**Design review: a nanobody against a DUF6869 domain-containing protein**

The target is a DUF6869 domain-containing protein from Xanthomonadales, a family whose function is unknown. The sequence below may be one domain of it.

Target sequence: MPLEPELIAAWADAYIRESAKDRDRTKTSDDWWAVADLMLPKTLDNAENAWQVIHAVLARKPSDRVISVLAAGPLEDLIAAFGPEFIDRIEQAAKQDPAFRHLLGGVWKRSTDAVWARIERARGAVW

The site is a largely helical surface with loops at its edge. Its centre is greasy and aromatic, with L7, A10, W11, W32 and W33. Around this lie acidic residues, including D30 and D37, the basic R17, and a loop running from M39 to K42. The binder is a nanobody, numbered here sequentially along the chain, not by an antibody scheme.

Starting binder sequence: QVQLVESGGGLVQPGGSLRLSCAASGFKKKIFLNAWFRQAPGKEREGVSWLMNGIGRTTYVDSVKDRFTISRHNANNTVYLQMNMLKPEDTAIYYCAAIALSSRGSPPLIFQYWGQGTQVTVSS

Backbone model:
């Protein structure tokens, strides 16, 4: 059940505020939930919210640090947990959005071989 | 009008358990996120556990994972923090907090509502 666009936008803003900081896993800030709740999705609803927030973050053209965290964290976790459910949308997004295609270059393999083969074909340069 | 009230704190020996309660009243808006924060003497406030309402997702800071459990009982509009295997480093004032959904407009998702806090002391 997707959240309303206003909530997705506010979540993306909180994500950017938190992910721009140096990581310290023994400390949490008021915005820490915004990063933590995008990681390790357990349900399809978690994954859909993560998908929407990832695109909202990307649309804000954030810093390279935020892009790096977004790729290695939420996007990689989404693919690892729900790759088969999202791979068609990932391919389509990579075709339509150069920023998303670039983002895929920061994702490491943690999915099945079948999903990963399609990620490799969809992505741009590895970074 | 809108209130969050914590209870259940106290003094406990290492290895013991406590259950904190956060009773919510006066809320006319839907709550997006409930959380527990804590602040130890001389330290910054830190988040401990979060419960995203609707989808039921729970999240924990690493230091309390597998020892603490956040839950919500909708019938009495109360959020709980079950704290097991307590350690001296868990000593702090614990606050419950909430992010409510805006019905209109676009204020950021922030914790607008905070309880007064309840003291938890873990001491041999």
């Amino acid at each position: 059940m997707p959240l309303e666009p206003e909530l997705i936008a506010a979540w993306a803003d909180a994500y950017i505020r938190e992910s721009a900081k140096d990581r310290d896993r023994t400390k949490t800030s008021d915005d820490w939930w915004a990063v933590a709740d995008l990681m390790l999705p357990k349900t399809l609803d978690n994954a859909e919210n993560a998908w929407q927030v990832i695109h909202a973050v990307l649309a804000r053209k954030p810093s390279d640090r935020v892009i790096s965290v977004l790729a290695a964290g939420p996007l990689e976790d989404l693919i690892a947990a729900f790759g088969p459910e999202f791979i068609d949308r990932i391919e389509q997004a990579a075709k339509q959005d150069p920023a998303f295609r670039h983002l895929l270059g920061g994702v490491w393999k943690r999915s099945t071989d079948a999903v990963w083969a399609r990620i490799e074909r969809a992505r741009g340069a590895v970074w | 009008q809108v209130q969050l009230v914590e209870s259940g704190g106290g003094l406990v020996q290492p290895g013991g358990s406590l259950r904190l309660s956060c009773a919510a009243s006066g809320f006319k808006k839907k709550i997006f996120l409930n959380a527990w924060f804590r602040q130890a003497p001389g330290k910054e406030r830190e988040g401990v556990s979060w419960l995203m309402n609707g989808i039921g997702r729970t999240t924990y800071v690493d230091s309390v994972k597998d020892r603490f459990t956040i839950s919500r009982h909708n019938a009495n509009n109360t959020v709980y923090l079950q704290m097991n295997m307590l350690k001296p480093e868990d000593t702090a004032i614990y606050y419950c907090a909430a992010i409510a959904l805006s019905s209109r407009g676009s204020p950021p998702l922030i914790f607008q509502y905070w309880g007064q806090g309840t003291q938890v002391t873990v001491s041999s």

Every structure and every binding outcome below is a computed prediction; none has been tested by experiment.

1. The first mutation was M52N, in CDR2 of the binder. The starting model gave no reliable placement against the target, so what M52 touched cannot be said. M52N was a far better predicted binder, and it became the parent sequence. In the new model, N52 hydrogen-bonds to the target's D37 and rests against it. A likely reason is polarity: asparagine can pair with an acidic residue, whereas methionine's side chain is nonpolar.

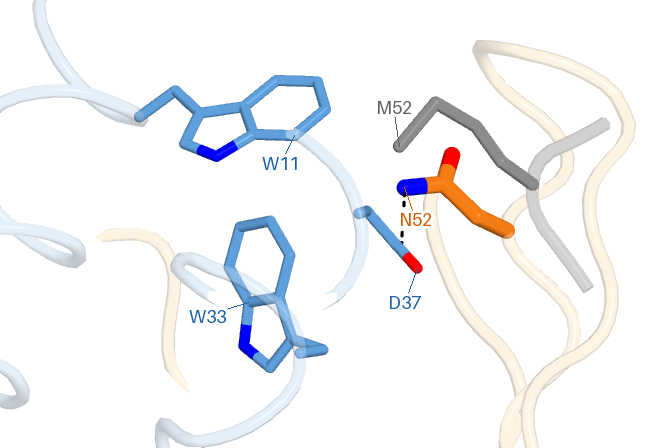
Close-up of M52N, with the old side chain in gray, the new one in orange and target residues W11, W33 and D37 in blue. Only one of the repeated predictions is pictured each time, with dashes for its possible hydrogen bonds; only those that persist from model to model count as bonds in the text.

2. Next came F32V/L109D, pairing a CDR1 mutation with one in CDR3. In the parent sequence, F32 lay against the target's L7, W11 and W33. L109 touched the same three residues and A10, and its backbone hydrogen-bonded to R17. Predicted binding was greatly reduced, and the parent sequence stayed in place. The variant had no dependable pose, so its new contacts are unknown. Putting a charged aspartate among greasy residues probably hurt, but the smaller V32 may have contributed too.

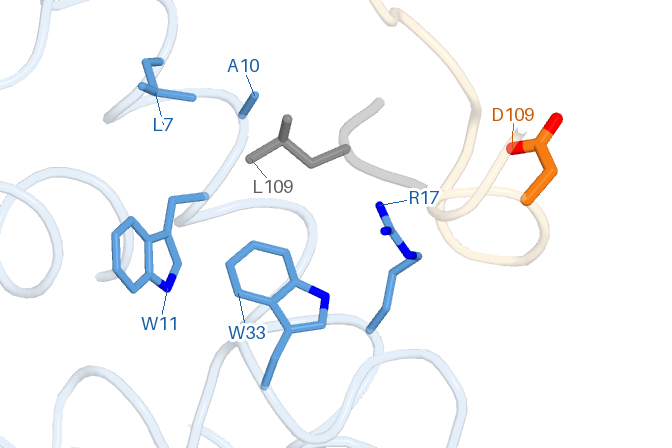
Close-up of L109D, the variant laid onto the earlier design's pose, with target residues L7, A10, W11, R17 and W33.

3. The mutations I110Q/F111R changed two neighbours in CDR3. I110 had only a slight contact with the target's R17, while F111 lay against D30. The pair was predicted to weaken binding severely, so the parent sequence was kept. No trustworthy interface was modelled for it. Arginine's charge ought to suit the acidic D30, so charge at that contact does not explain the loss, and the two mutations cannot be separated.

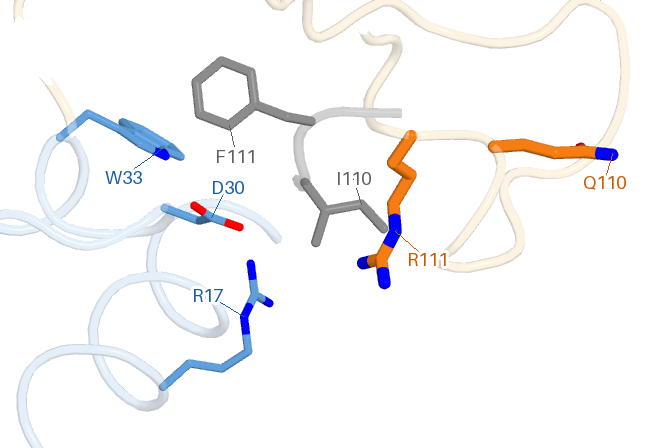
Close-up of I110Q and F111R, the variant laid onto the earlier design's pose, with target residues R17, D30 and W33.

4. R57S/L109S joined a CDR2 mutation to another change at L109. The side chain of R57 hydrogen-bonded to the target's backbone at D37 and M39; L109 still had the greasy contacts and the backbone bond described in step 2. This double mutant was a far poorer predicted binder and was not carried forward. Its contacts could not be read with confidence. Serine is smaller and more polar than leucine, which may suit the greasy patch badly, but this step alone cannot divide the blame.

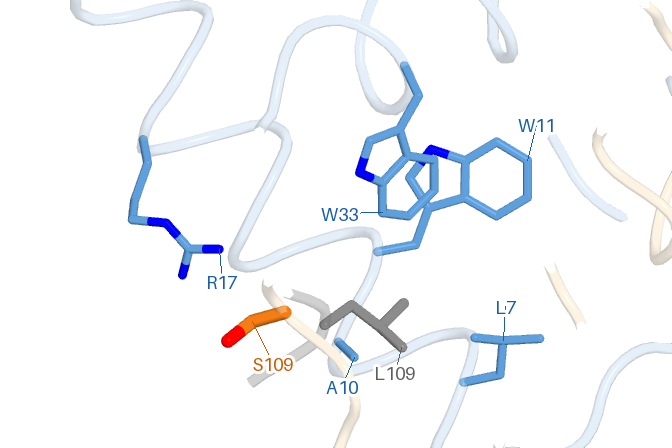
Close-up of L109S, with target residues L7, A10, W11, R17 and W33.

5. R57S was then tried alone, removing the same side-chain bonds to the backbone of D37 and M39. Predicted binding was essentially unchanged, and the parent sequence was retained. S57 made only a light contact with D37. Elsewhere, the binder's L101 gained a contact with L7, while F111 lost its contact with D30. Serine is probably too short to replace arginine's reach, yet that cost little here. The heavy loss in step 4 therefore needed L109S, alone or in combination with R57S.

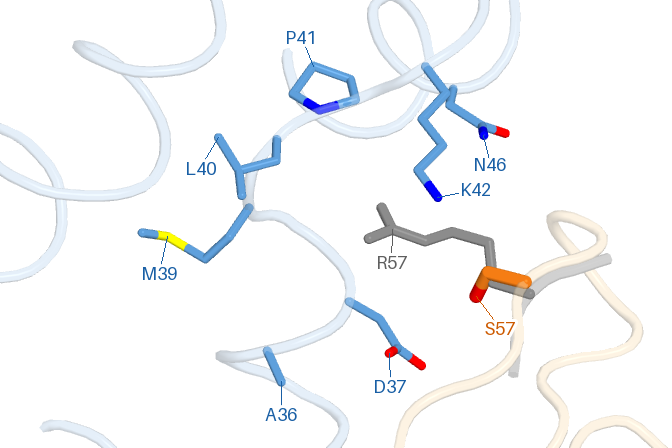
Close-up of R57S, with target residues A36, D37, M39, L40, P41, K42 and N46.

6. L33I exchanged one greasy CDR1 residue for another of the same size. L33 lay against the target's W33. The outcome was no real change in predicted binding, and the parent sequence carried on. I33 kept the contact with W33, and the binder's W50 gained a hydrogen bond to D37. The likely reason for the near-tie is that both side chains offer a similar nonpolar surface to the tryptophan.

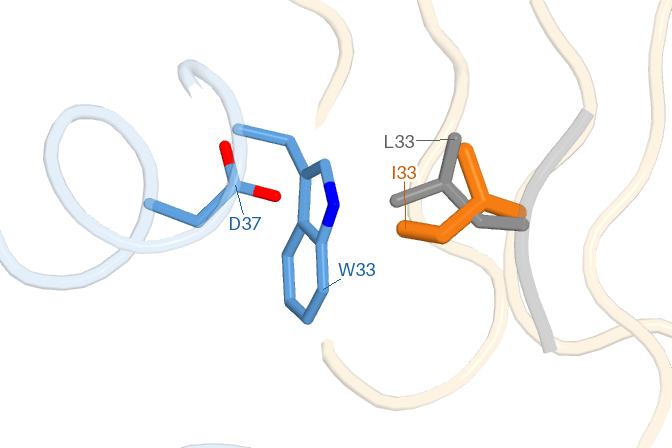
Close-up of L33I, with target residues W33 and D37.

7. L109Y put a large aromatic residue where L109 met L7, A10, W11 and W33 and bonded to R17 through its backbone. On its own, this mutation was predicted to weaken binding drastically; the parent sequence was unchanged. Y109 kept the backbone bond to R17 but lost the greasy contacts. There were gains elsewhere: F32 reached L3, the backbone of I55 bonded to N46, and R57 bonded to the backbone of L40. They did not make up the difference. Tyrosine is probably too bulky for the space leucine filled.

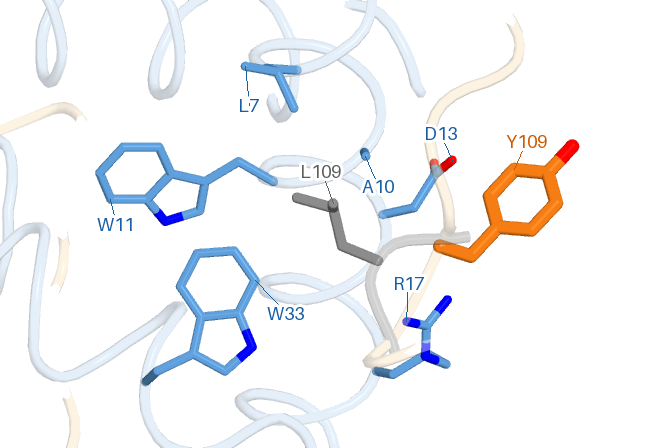
Close-up of L109Y, with target residues L7, A10, W11, D13, R17 and W33.

8. F32L/P107L changed CDR1 and CDR3 together. F32 lay against the target's L7, W11 and W33, and P107 made a slight contact with A10. The double mutant was a much poorer predicted binder, leaving the parent sequence as before. Its pose was too uncertain to describe. Leucine is greasy but not aromatic, so the loss of the ring beside two tryptophans may matter; P107L could also be at fault.

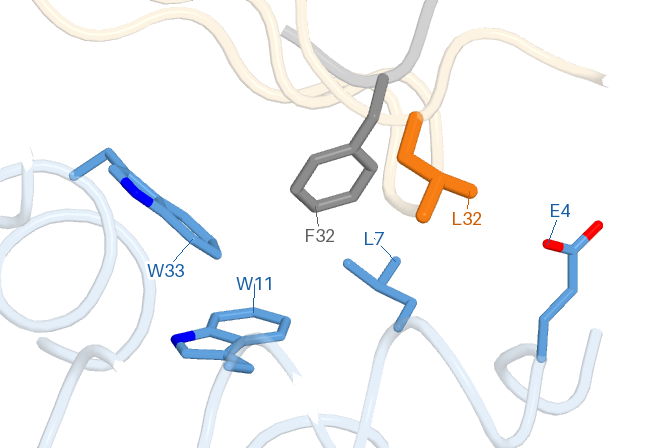
Close-up of F32L, with target residues E4, L7, W11 and W33.

9. I110P/F111Y returned to the CDR3 pair from step 3. Before it, I110 only grazed the target's R17, and F111 lay against D30. Predicted binding was improved, and this double mutant became the new parent sequence, retaining N52. P110 now rested on R17, while Y111 hydrogen-bonded to W33 and to the backbone of D30. F32 also gained L3, E46 gained T28, and G47 formed a backbone-to-backbone bond with S29. In exchange, R57 lost its bond to the backbone of D37, and L109 lost L7 and A10. Tyrosine's added hydroxyl, which lets an aromatic side chain hydrogen-bond, is a plausible contributor, but the two mutations were not tested apart.

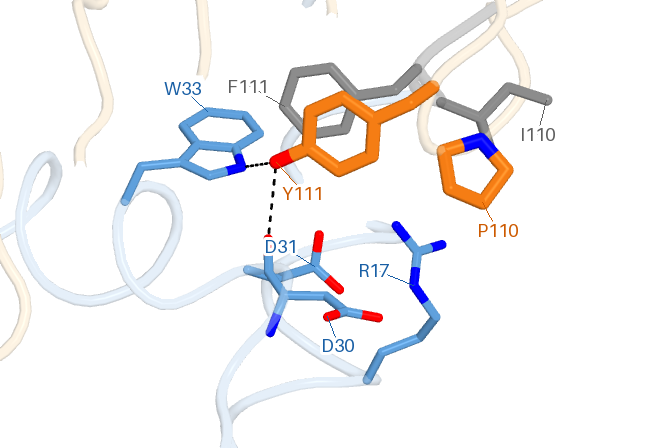
Close-up of I110P and F111Y, the old binder laid onto the new pose, with target residues R17, D30, D31 and W33.

10. I31N/I99Q made two greasy residues polar, one in CDR1 and one in CDR3. I31 had no steady contact with the target, and I99 touched W33 only lightly. Even so, predicted binding fell sharply, and the parent sequence from step 9 remained. The variant yielded no reliable interface. The earlier contacts do not explain so large a loss, nor show which mutation caused it.

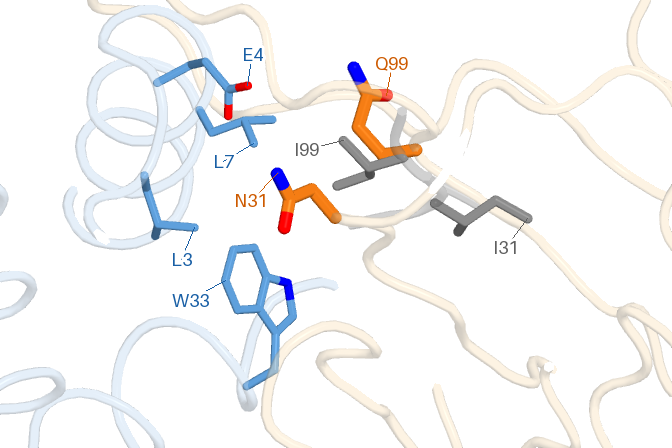
Close-up of I31N and I99Q, the variant laid onto the earlier design's pose, with target residues L3, E4, L7 and W33.

11. I31N/L33V kept the first of those mutations but paired it with a smaller greasy residue at position 33. I31 again had no steady target contact; L33 lay against W33. This was a far poorer predicted binder, and the parent sequence was kept. No firm pose emerged. Valine's smaller size may have weakened the contact with W33, but I31N was present too, so the cause stays open.

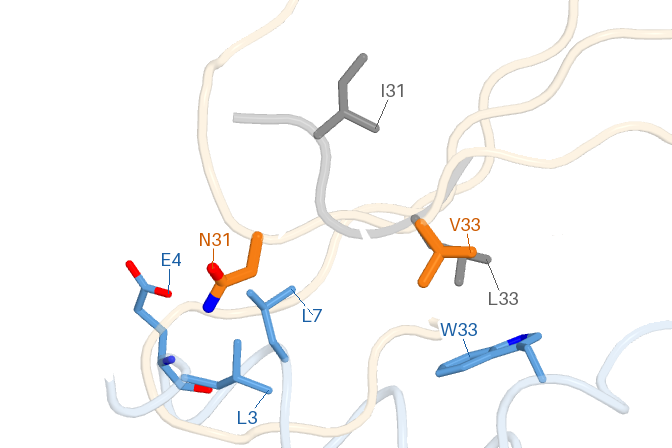
Close-up of I31N and L33V, the variant laid onto the earlier design's pose, with target residues L3, E4, L7 and W33.

12. I55L was a single, conservative mutation in CDR2. I55 lay against the target's W11, D37 and N46. It was predicted to weaken binding greatly, and the parent sequence stood. Yet L55 touched the same three residues, and R57 even regained a hydrogen bond to the backbone of D37. The contacts do not explain this result.

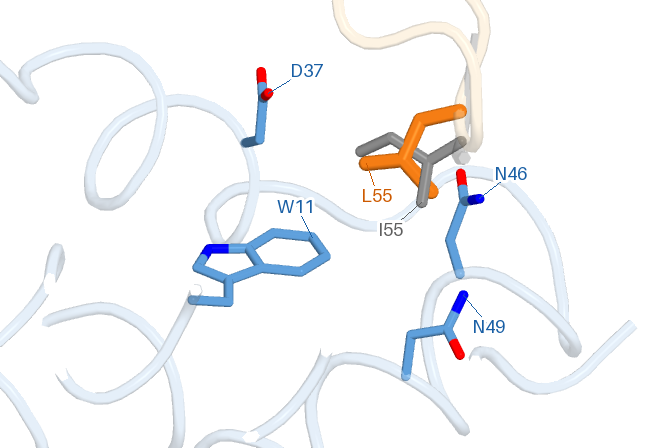
Close-up of I55L, with target residues W11, D37, N46 and N49.

13. R57S was tested again, now in the parent sequence carrying P110 and Y111. Here R57 rested on D37, and its side chain bonded to the backbone of M39 and L40. This time the mutation gave a poorer predicted binder, so R57 was retained. S57 hydrogen-bonded to D37 but lost the bonds to M39 and L40. Serine's short side chain probably cannot span to that loop, a loss that appears to matter more in this parent sequence than in the earlier one.

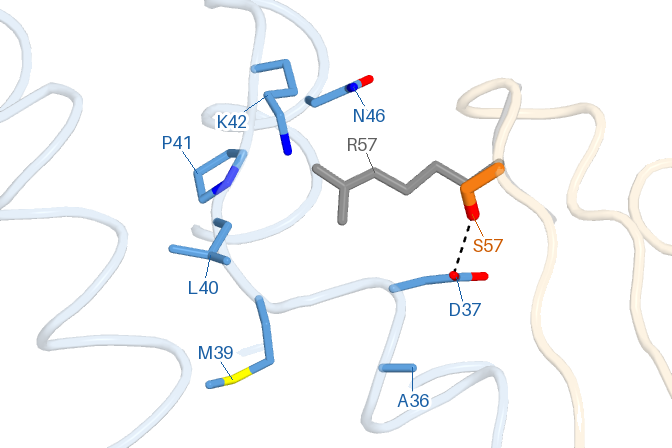
Close-up of R57S, with target residues A36, D37, M39, L40, P41, K42 and N46.

14. I31N/S102L combined the CDR1 mutation with a greasy replacement in CDR3. Neither I31 nor S102 had a steady contact with the target. Predicted binding was nevertheless far weaker, and the parent sequence did not change. The model offered no dependable new contacts. Direct contacts give no explanation, and the two effects cannot be separated.

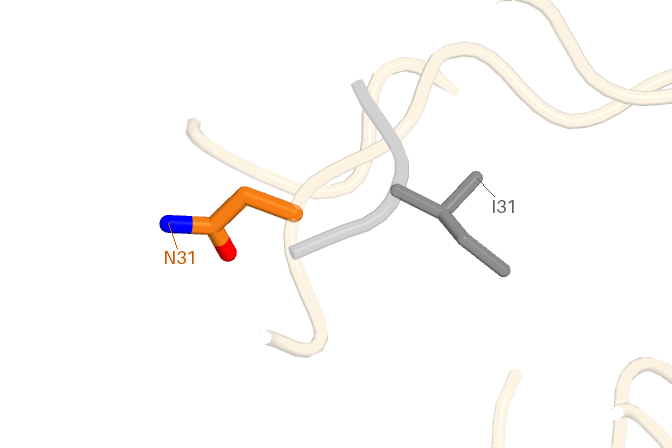
Close-up of I31N, the variant laid onto the earlier design's pose, with no target residue close enough to be drawn.

15. G54A/I99Q paired a small CDR2 mutation with the earlier change at I99. G54 lightly touched the target's L3, and I99 lightly touched W33. The double mutant was a poorer predicted binder and was not adopted. A54 shifted to a light contact with L7, and Q99 had no steady contact. R45 gained a salt bridge with D30, R57 a bond to the backbone of D37, and T59 a contact with A36. However, F32 lost L3 and W11, and G47 lost its backbone bond with S29. Those losses may outweigh the gains, though neither mutation can be singled out.

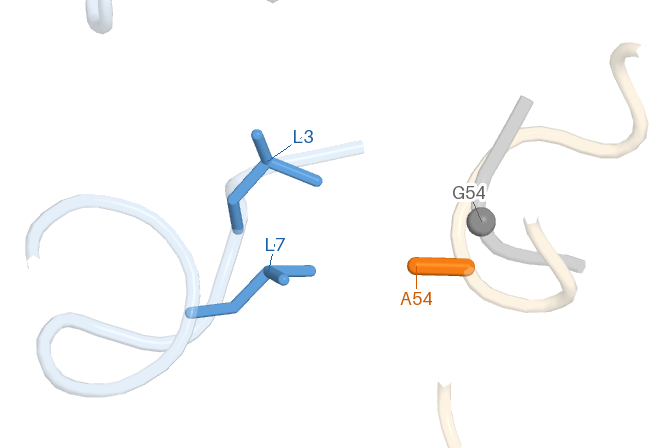
Close-up of G54A, with target residues L3 and L7.

The best design overall was the one from step 9, which differs from the start by M52N, I110P and F111Y. It is a far better predicted binder than the starting sequence, though confidence in its modelled interface is only moderate.

Final binder sequence: QVQLVESGGGLVQPGGSLRLSCAASGFKKKIFLNAWFRQAPGKEREGVSWLNNGIGRTTYVDSVKDRFTISRHNANNTVYLQMNMLKPEDTAIYYCAAIALSSRGSPPLPYQYWGQGTQVTVSS

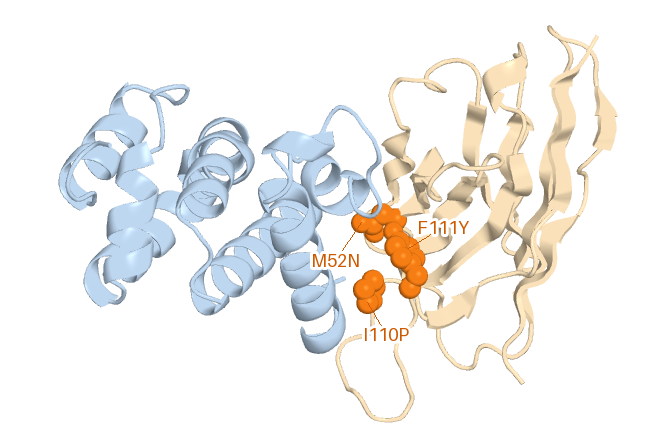
The whole final complex, with the target in pale blue, the binder in pale orange and the side chains that differ from the start as orange spheres.

The predictions favor a binder that covers the target's greasy centre and also meets its polar edge. F32 contacts L3, L7, W11 and W33 in the final model, and an aromatic side chain looks preferable there; V and L both accompanied large losses, but only alongside other mutations. L33 faces W33 and tolerated isoleucine, so a greasy residue of that size seems suitable. Valine remains uncertain, having been tried only with I31N.

At the polar edge, N52 suits D37, and Y111 adds hydrogen bonds at D30 and W33. P110 rests on R17, although its benefit cannot be separated from that of Y111. R57 is worth keeping in the final design for its reach to the backbone of M39 and L40, even though serine cost little in the earlier parent sequence. I55 should also stay: leucine was much poorer despite keeping the same contacts.

Avoid replacing L109 with tyrosine, and be wary of aspartate or serine there. All were tested before step 9, after which L109 lost some of its greasy contacts, so its present role is less certain. I31N is also best avoided: every combination containing it did far worse, although it was never tested alone and I31 has no steady target contact. I99Q and G54A remain doubtful, because neither was tested alone.